Biochemist: Which surface of the target does this antibody Fv cover? The target is a bacterial thioredoxin-like fold domain-containing protein.

Target sequence: MKIEVLGSGCPRCHTLEKNARQAVQLLGLNAEVEHVTNLQHSIKRMQEVRAMSTPALVVDGKLVLQGKVPSATELVQLLASEVATQQG

Starting Fv: VH: QVQLQQSGPRLVRPSQTLSLTCAISGDSVSNGENIWSWIRQSPSRGLEWLGRTLVAENIYNDYAVSVKSRITVNPDTSRNQFTLQLNSVTPEDTALYYCARSDLLYDGNAFDYWGQGTLVTVSS VL: QSALTQPASVSGSPGQSITISCTGTSSDIGQYDSVSWYQQHPDKAPKVLLYDLSKRPSGVSSRFSGSKSGNTASLTISGLQAEDQADYHCSSLASPNELVFGGGTKLTVL

This is the structural model for those sequences.
């Protein structure tokens, strides 16, 4: 499982990254979390997944949220739903 | 300084295609950080977002569900402009039409520059 | 048939504070912080006052502030001035590729 955090590198983007890493740990997921810090690469990734707001969270190439910074607890529910979909 | 200048006909007959042009100065339509939108305003429905184009390695367009079957937004990099085409118009398409810009990295859904507006009447 | 509900009109006197509401659903304002407010004077294009819920562009007075609670976003104008008399519009992201506006609110300064 690959998780990308996209945006302008602002404090909200760093908070989303931190919360996503905590959610991965809480679920015991085998996932790589990457905060895309190069602005040109972040723009390219946002264009590819059609994200129109920052920060954005991408899970295995799927845009799963944008324009919001959920808590680690909320992200646990979101990531658990993504894992359940893959197992179905 | 970014400026958006609109042009196009102000009267269109029912069932025809409404076509408007938005010329850009002080920025490029192919600036992959910026998104170019069409928005219209009528007394009965207020402001309505119609669609947008984002020009990068590919062209990415999104259209409002209400007009998706009839709308096309086309960027033109050689003229530094983008166009609206709305097919099969009815009098309910009578509105003041605006083009507008937003910035993908900050808030792609907030419009920081607007054209001057074009009042289009759809009537026999 | 705007997707977001705003009062048709509000009024206030110079120096007062007023609040304009923008009510949506859990699928738009309740889900996204990508909420914007626009001021529109007669015969003029809208001008962005706030974006990303509460952030002001350079040049916008700190008298304008924004917040939300649940499915309702609010614009507060403090120290009301005669030139604040205008139409005010809210907008919100409603899906990854759908943007919706409120019906607009006419502010009268008495």
């Amino acid at each position: 499982m690959k998780i990308e955090v996209l945006g302008s590198g602002c404090p909200r983007c760093h908070t989303l990254e931190k919360n996503a890493r905590q959610a991965v740990q809480l679920l015991g997921l085998n996932a790589e979390v990457e905060h895309v810090t190069n602005l040109q690469h972040s723009i390219k990734r946002m264009q590819e997944v059609r994200a129109m707001s920052t920060p954005a969270l991408v899970v295995d190439g799927k845009l799963v949220l944008q324009g919001k910074v959920p808590s680690a607890t909320e992200l646990v529910q979101l990531l658990a739903s993504e894992v359940a979909t893959q197992q179905g | 300084q970014v400026q958006l200048q609109q042009s196009g006909p102000r009267l269109v007959r029912p069932s025809q295609t409404l076509s408007l042009t938005c010329a850009i100065s002080g920025d490029s339509v192919s600036n992959g950080e910026n998104i170019w939108s069409w928005i219209r305003q009528s007394p009965s429905r207020g402001l309505e977002w119609l669609g947008r184009t984002l020009v990068a390695e590919n062209i990415y367009n999104d259209y409002a569900v209400s007009v998706k079957s009839r709308i096309t937004v086309n960027p033109d990099t050689s003229r530094n402009q983008f166009t609206l085409q709305l097919n099969s118009v009815t009098p309910e398409d009578t509105a003041l039409y605006y083009c507008a810009r937003s910035d993908l990295l900050y808030d792609g859904n907030a419009f920081d520059y607007w054209g001057q507006g074009t009042l289009v009447t759809v009537s026999s | 048939q705007s997707a977001l509900t705003q009062p048709a009109s509000v009024s206030g006197s110079p120096g007062q504070s007023i609040t304009i509401s923008c009510t949506g659903t859990s699928s738009d304002i309740g889900q996204y912080d990508s909420v914007s407010w626009y001021q529109q004077h007669p015969d003029k294009a809208p001008k962005v006052l706030l974006y990303d819920l509460s952030k002001r562009p350079s040049g916008v007075s700190s008298r304008f502030s924004g917040s939300k609670s649940g499915n309702t976003a609010s614009l507060t104008i403090s120290g009301l001035q005669a030139e604040d008399q205008a139409d005010y519009h809210c907008s919100s992201l409603a899906s990854p590729n759908e943007l919706v506006f409120g019906g607009g609110t006419k502010l009268t300064v008495l």

Structural biologist: It covers a helix bearing Ile43, Met46 and Gln47, the following loop from Arg50 to Thr54, and patches around Gln66 and Arg12. The structures, and whether binding rises or falls, are computed predictions that no measurement has confirmed. Numbering is sequential along each chain, and binder residues are marked VH or VL.

Biochemist: What does VH Leu104 to His do in CDR-H3?

Structural biologist: It comes out behind in the prediction. The leucine rests against target Met46 and Met52, and a polar ring probably suits those greasy side chains less well, though the variant cannot be placed reliably. The starting design remains the parent, meaning the best so far.

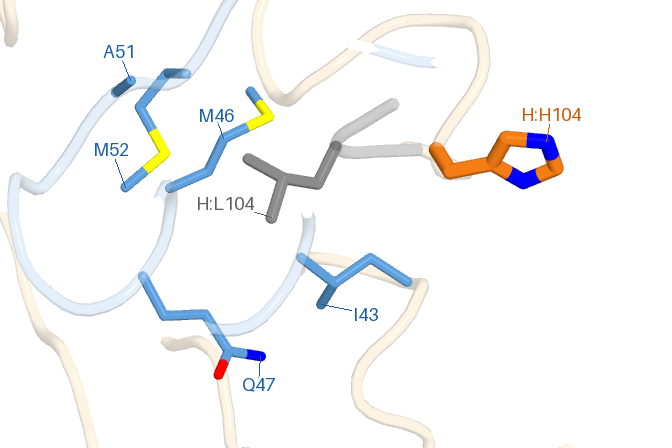
VH Leu104 to His is overlaid on the parent's pose near target Met46 and Met52, with the old side chain gray, the new one orange and target residues blue. Dashes in these pictures mark polar contacts in a single prediction; the text counts only contacts that most of the models share.

Biochemist: And VH Leu54 to Tyr with VH Tyr60 to Arg, both in CDR-H2?

Structural biologist: The pair is a predicted loss. Both original residues lie against target Gln47, so that packing may be disturbed. Without a trustworthy model of this variant, I cannot say how, or which substitution matters.

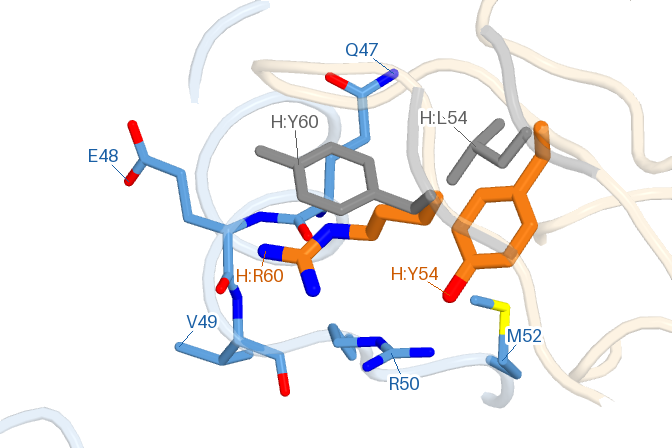
VH Leu54 to Tyr and VH Tyr60 to Arg are overlaid on the parent's pose near target Gln47 and Arg50.

Biochemist: What about VL Pro96 to Asn in CDR-L3?

Structural biologist: It is predicted to bind more tightly and becomes the parent. The proline only grazes the target, and asparagine makes no lasting contact. However, neighboring VL Asn97 now hydrogen bonds to the target's Arg50 backbone and meets Met52, while VL Tyr32 settles against Gln66. Removing proline may let the loop adjust, outweighing a lost bond from VH Asn109 to target Ser53.

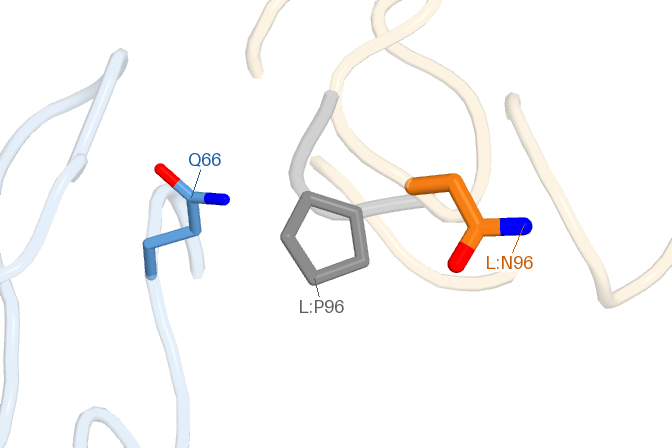
VL Pro96 to Asn appears beside target Gln66.

Biochemist: How does VL Asn97 to His fare, next door?

Structural biologist: It is predicted to bind more weakly. Asparagine hydrogen bonds to target Gln66 and the Arg50 backbone while touching Met52, whereas histidine only skims Arg50 and Gln66. The ring probably cannot reproduce the small amide's geometry.

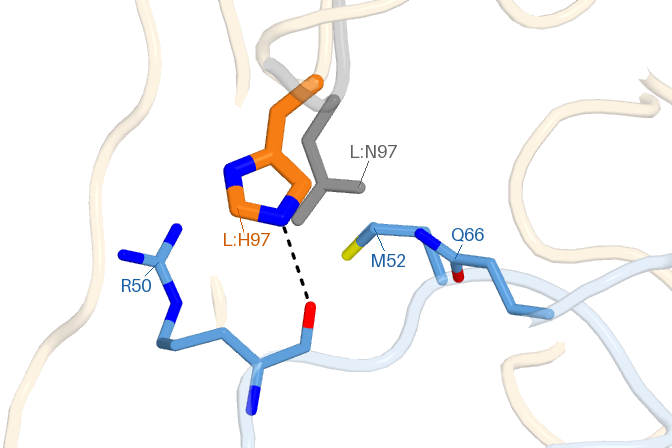
VL Asn97 to His is shown with target Arg50, Met52 and Gln66.

Biochemist: And VH Ala56 to Gly in CDR-H2?

Structural biologist: That is a predicted gain, and it is carried forward. Most of the contact with target Gln47 goes, but VH Glu57 gains a salt bridge to target Lys44, while also nearing the like-charged Glu48. Glycine's flexibility may be what lets the bridge form.

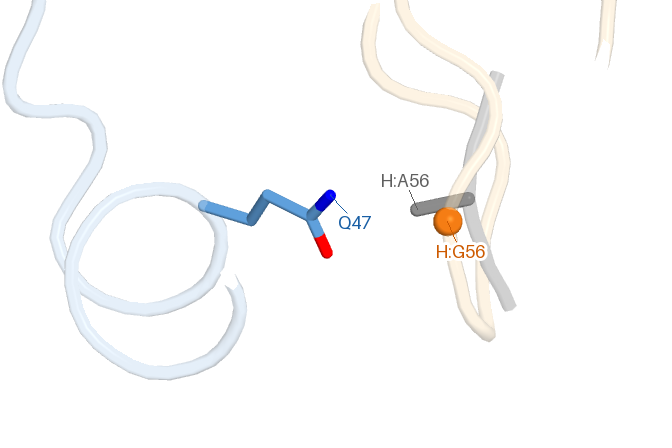
VH Ala56 to Gly appears beside target Gln47.

Biochemist: What happens with VH Asp107 to Gly in CDR-H3?

Structural biologist: Predicted binding is about the same, so the parent stays. Neither residue holds the target. Nearby, VH Leu104 gains packing against target Ile43 and VH Tyr106 against Ser8, but VH Gly108 loses its backbone bond to Met52. These shifts may cancel.

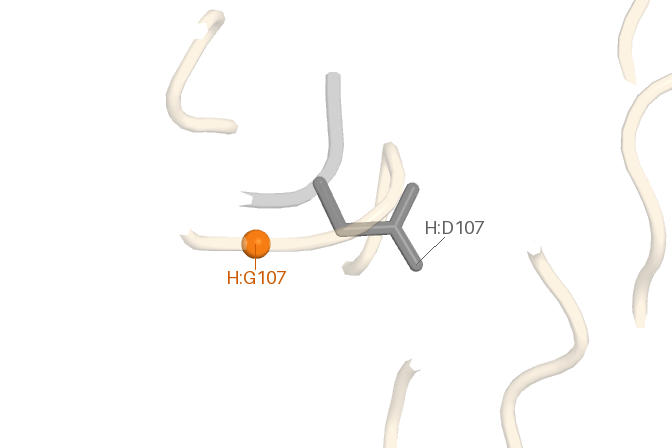
VH Asp107 to Gly is shown with no target residue close enough to draw.

Biochemist: What about VH Gly56 to Ser with VH Leu105 to Ser, in CDR-H2 and CDR-H3?

Structural biologist: Together they give a large predicted loss. The leucine nestles against target Ser8, Leu39 and Ile43 and makes a backbone hydrogen bond to Thr54, and serine keeps only glancing contact. VH position 56 stays marginal. Lost hydrophobic packing is a plausible cause, but the two substitutions are not separated.

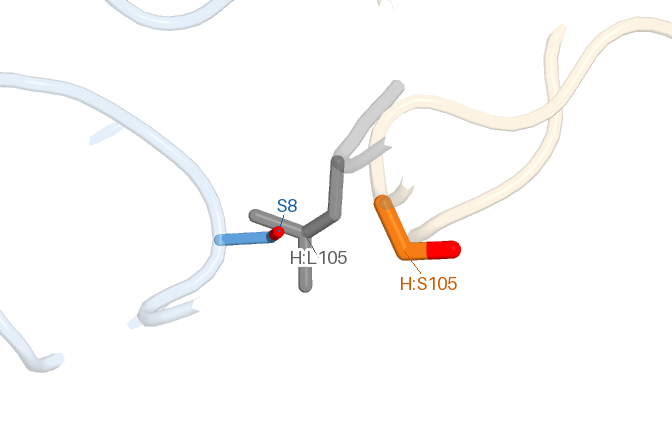
VH Leu105 to Ser appears near target Ser8, with the parent overlaid on the variant's pose.

Biochemist: And VH Gly56 to Met alone?

Structural biologist: It is predicted to destabilize the complex. Methionine lies against target Gln47, but the bridge from VH Glu57 to target Lys44 disappears. Alanine shows the same pattern, suggesting that loop freedom is worth more here than direct packing.

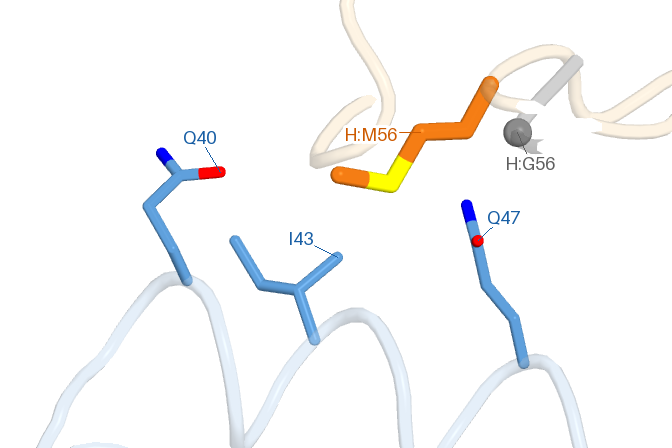
VH Gly56 to Met is shown with target Gln40, Ile43 and Gln47.

Biochemist: How about VH Glu33 to Val in CDR-H1, with VL Asn97 to Thr?

Structural biologist: That variant falls far behind in the prediction. Valine contacts target Ile43, as glutamate does, but threonine gives up asparagine's hydrogen bonds and its contact with target Met52. VH Asn61 also loses a backbone bond to target Arg50. Either substitution could contribute.

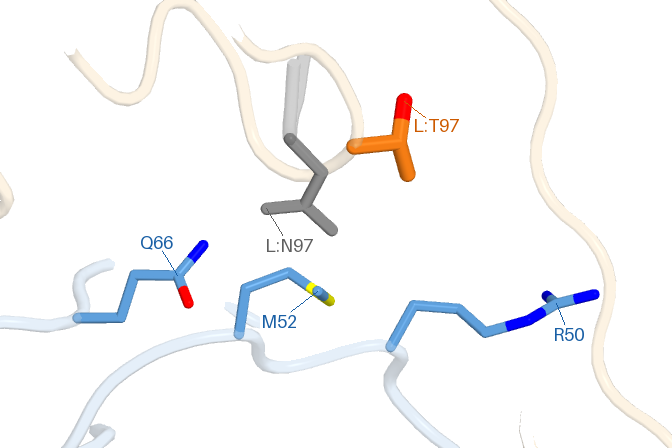
VL Asn97 to Thr appears with target Arg50, Met52 and Gln66.

Biochemist: What does VL Gln31 to Asn do in CDR-L1?

Structural biologist: It comes out roughly level in the prediction and is not kept. The shorter amide hydrogen bonds to target Lys68, which glutamine only brushes. That bond may be worth little more than the bonds to water it replaces.

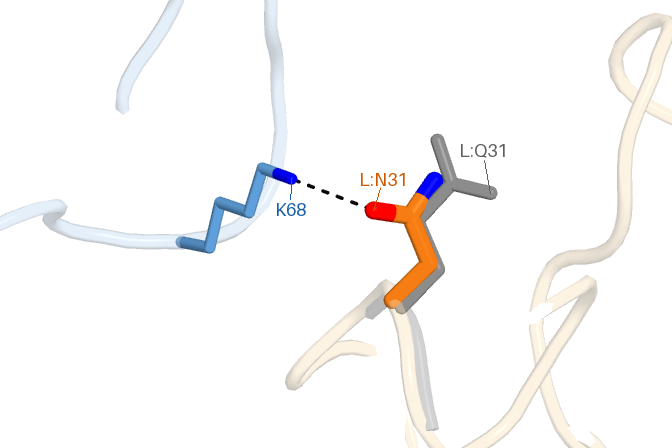
VL Gln31 to Asn appears beside target Lys68.

Biochemist: And VL Tyr32 to Ser, in the same loop?

Structural biologist: It is predicted to bind much more weakly. Tyrosine leans on target Gln66, while serine scarcely reaches Gln66 or Gly67. VH Leu105 also loses its backbone bond to target Thr54, so the ring may help seat the whole Fv.

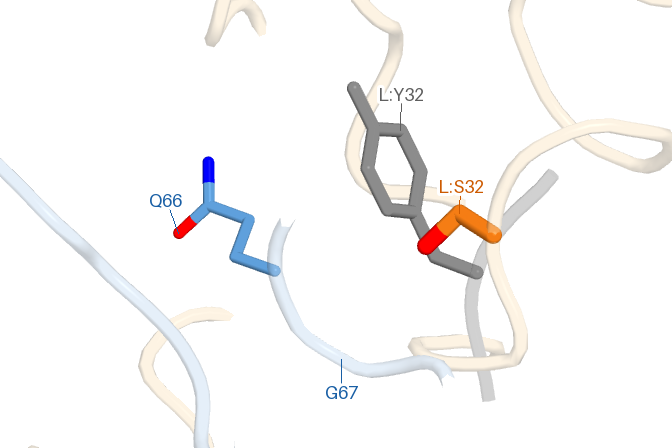
VL Tyr32 to Ser is shown with target Gln66 and Gly67.

Biochemist: What about VH Tyr60 to Gln with VL Gln31 to Asp?

Structural biologist: The predicted loss is large. The new glutamine still touches target Arg50 but trades packing against Gln47 for a bond to its backbone, and the aspartate only grazes Val69. VL Tyr32 and VL Asp33 lose their holds on target Gln66 and Gly67. With both regions disturbed, neither substitution can be singled out.

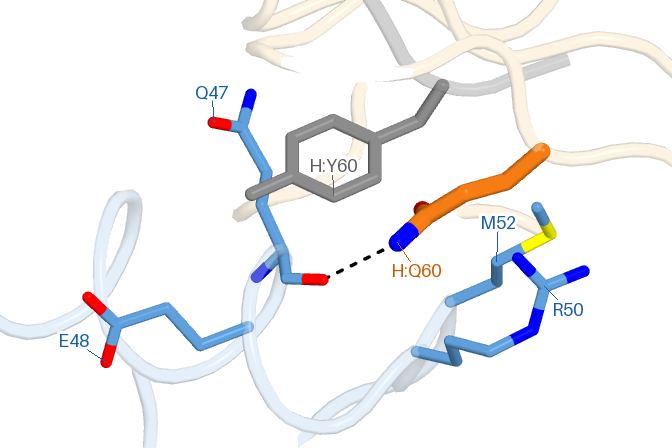
VH Tyr60 to Gln appears with target Gln47, Glu48, Arg50 and Met52.

Biochemist: And VH Asp107 to Gly together with VL Lys55 to Glu, the latter in CDR-L2?

Structural biologist: This pair comes out ahead in the prediction, and both enter the parent. Neither position contacts the target steadily, but CDR-H3 shifts and VL Ser34 gains a hydrogen bond to target Ser53. Since the glycine alone makes little difference, the glutamate probably matters, by itself or in combination. It may suit the positive charge of target Arg12, which lies near this position in the starting design.

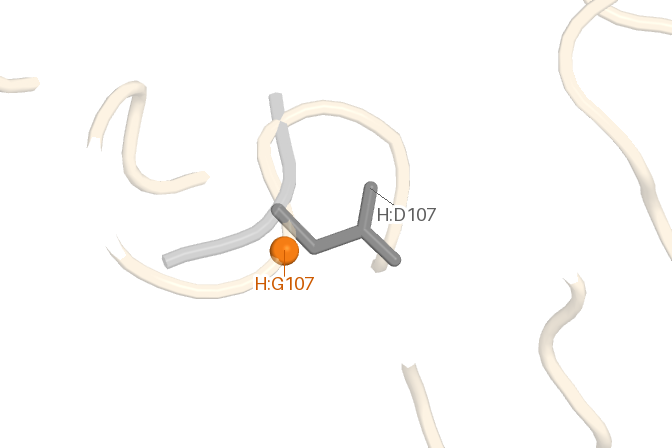
VH Asp107 to Gly is shown without target residues, as none is close enough.

Biochemist: How does VH Gly32 to Ser, in CDR-H1, fare with VL Asn97 to Thr?

Structural biologist: The combination is predicted to destabilize the complex greatly. Glycine's backbone hydrogen bond to target Gln47 gives way to faint contacts, and threonine merely brushes target Gln66. Losing polar anchors in separate places may explain the size, though each one's share is unclear.

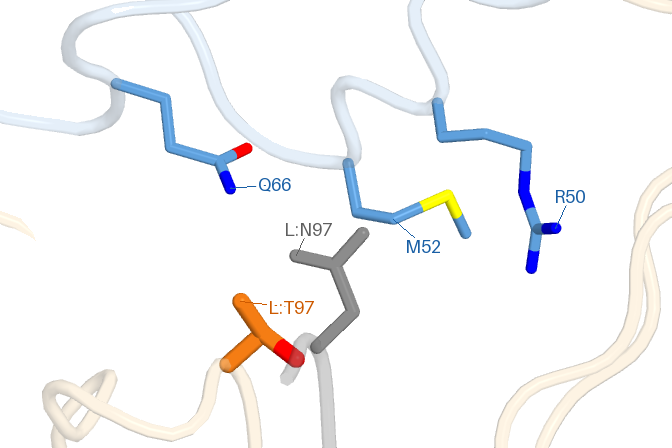
VL Asn97 to Thr is drawn near target Arg50, Met52 and Gln66.

Biochemist: What about VL Asp33 to Glu in CDR-L1?

Structural biologist: It brings a large predicted loss. The backbone bond to target Gly67 survives, but the salt bridge to Arg12 becomes simple packing. VL Tyr32, VL Ser34 and VH Glu57 lose contacts too. The charge is unchanged, so the extra length probably misplaces the carboxylate and unsettles the loop.

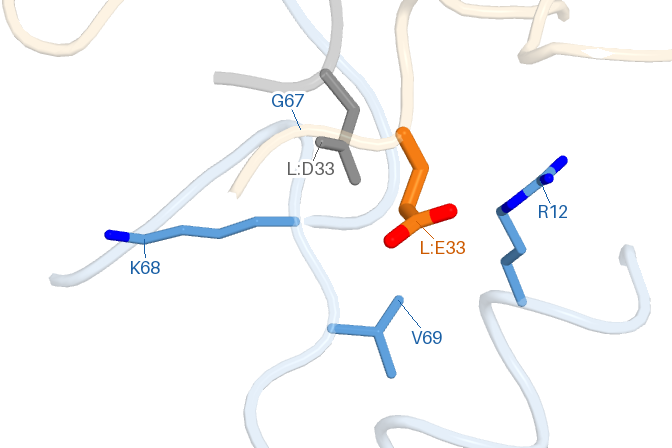
VL Asp33 to Glu appears with target Arg12, Gly67, Lys68 and Val69.

Biochemist: And VH Tyr106 to Lys in CDR-H3?

Structural biologist: It is predicted to stabilize the complex and becomes the parent. Tyrosine rests against target Ser8, whereas lysine has no persistent partner. The contacts do not explain this result.

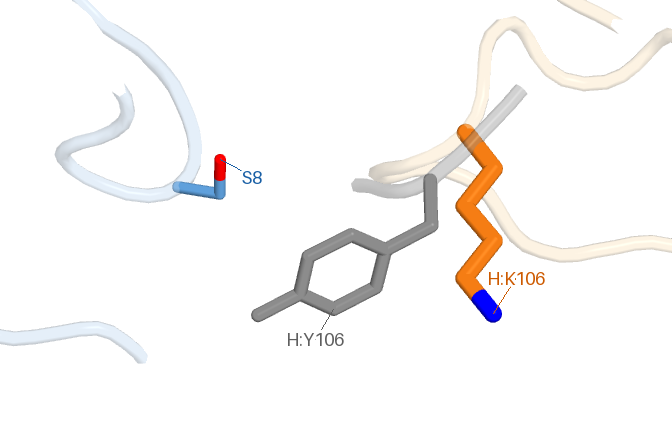
VH Tyr106 to Lys appears beside target Ser8.

Biochemist: What does VL Asn97 to Thr do on its own?

Structural biologist: It comes out behind in the prediction, so asparagine stays. Threonine holds none of the contacts with target Arg50, Met52 and Gln66, perhaps because its branched side chain lacks the amide's reach. It probably contributes to the earlier paired losses too, although those are larger and have different parents.

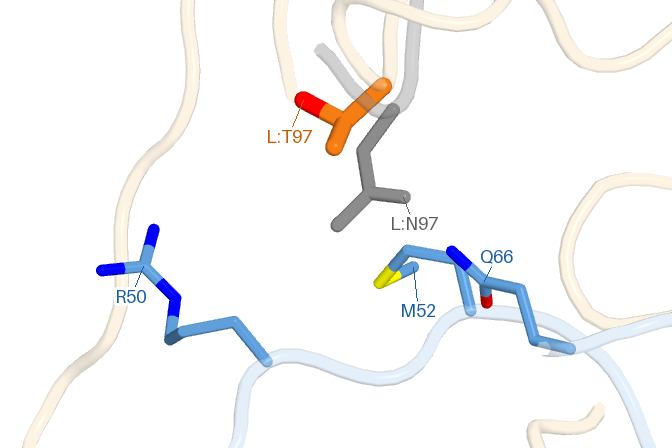
VL Asn97 to Thr is shown beside target Arg50, Met52 and Gln66.

Biochemist: Which design ranks highest overall?

Structural biologist: The one carrying VH Ala56 to Gly, VH Tyr106 to Lys, VH Asp107 to Gly, VL Lys55 to Glu and VL Pro96 to Asn. It comes out far ahead of the start in the prediction, with a confidently modelled interface.

Its sequences are: VH: QVQLQQSGPRLVRPSQTLSLTCAISGDSVSNGENIWSWIRQSPSRGLEWLGRTLVGENIYNDYAVSVKSRITVNPDTSRNQFTLQLNSVTPEDTALYYCARSDLLKGGNAFDYWGQGTLVTVSS VL: QSALTQPASVSGSPGQSITISCTGTSSDIGQYDSVSWYQQHPDKAPKVLLYDLSERPSGVSSRFSGSKSGNTASLTISGLQAEDQADYHCSSLASNNELVFGGGTKLTVL

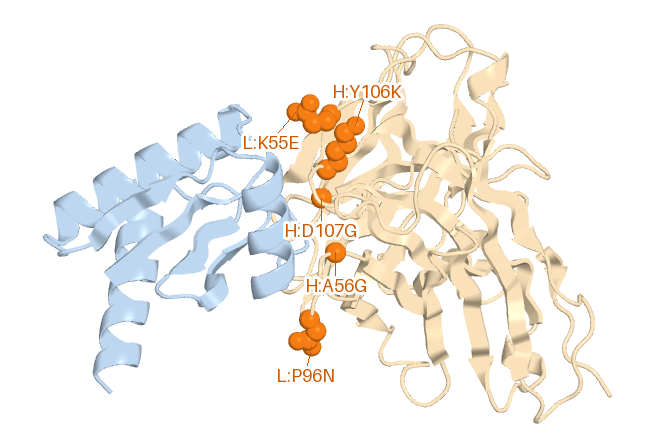
The whole final complex shows the target in pale blue and the binder in pale orange, with side chains that differ from the start as orange spheres.

Biochemist: So what does this target want from a binder?

Structural biologist: The predictions favor hydrophobic side chains over its nonpolar patch, with VH Leu104 against target Met46 and Met52 and VH Leu105 against Ile43. They favor the ring of VL Tyr32 on target Gln66, and keeping VH Gly32, VH Leu54 and VH Tyr60 around target Gln47. The evidence for those last three and for VH Leu105 comes only from paired substitutions.

The polar contacts appear to need an exact fit. The amide of VL Asn97 serves the target's Arg50 backbone and Gln66, and the short acid of VL Asp33 serves Arg12. VH Glu57 and VH Asp62 add salt bridges to target Lys44 and Arg50. Beside the contact residues, the predictions favor VH Gly56 and VL Asn96, which seem to let their neighbors reach the target, and VL Glu55 together with VH Gly107.

They disfavor polar replacements for the CDR-H3 leucines, a small residue at VL position 32, a longer acid at VL position 33, histidine or threonine at VL position 97, and added bulk at VH position 56.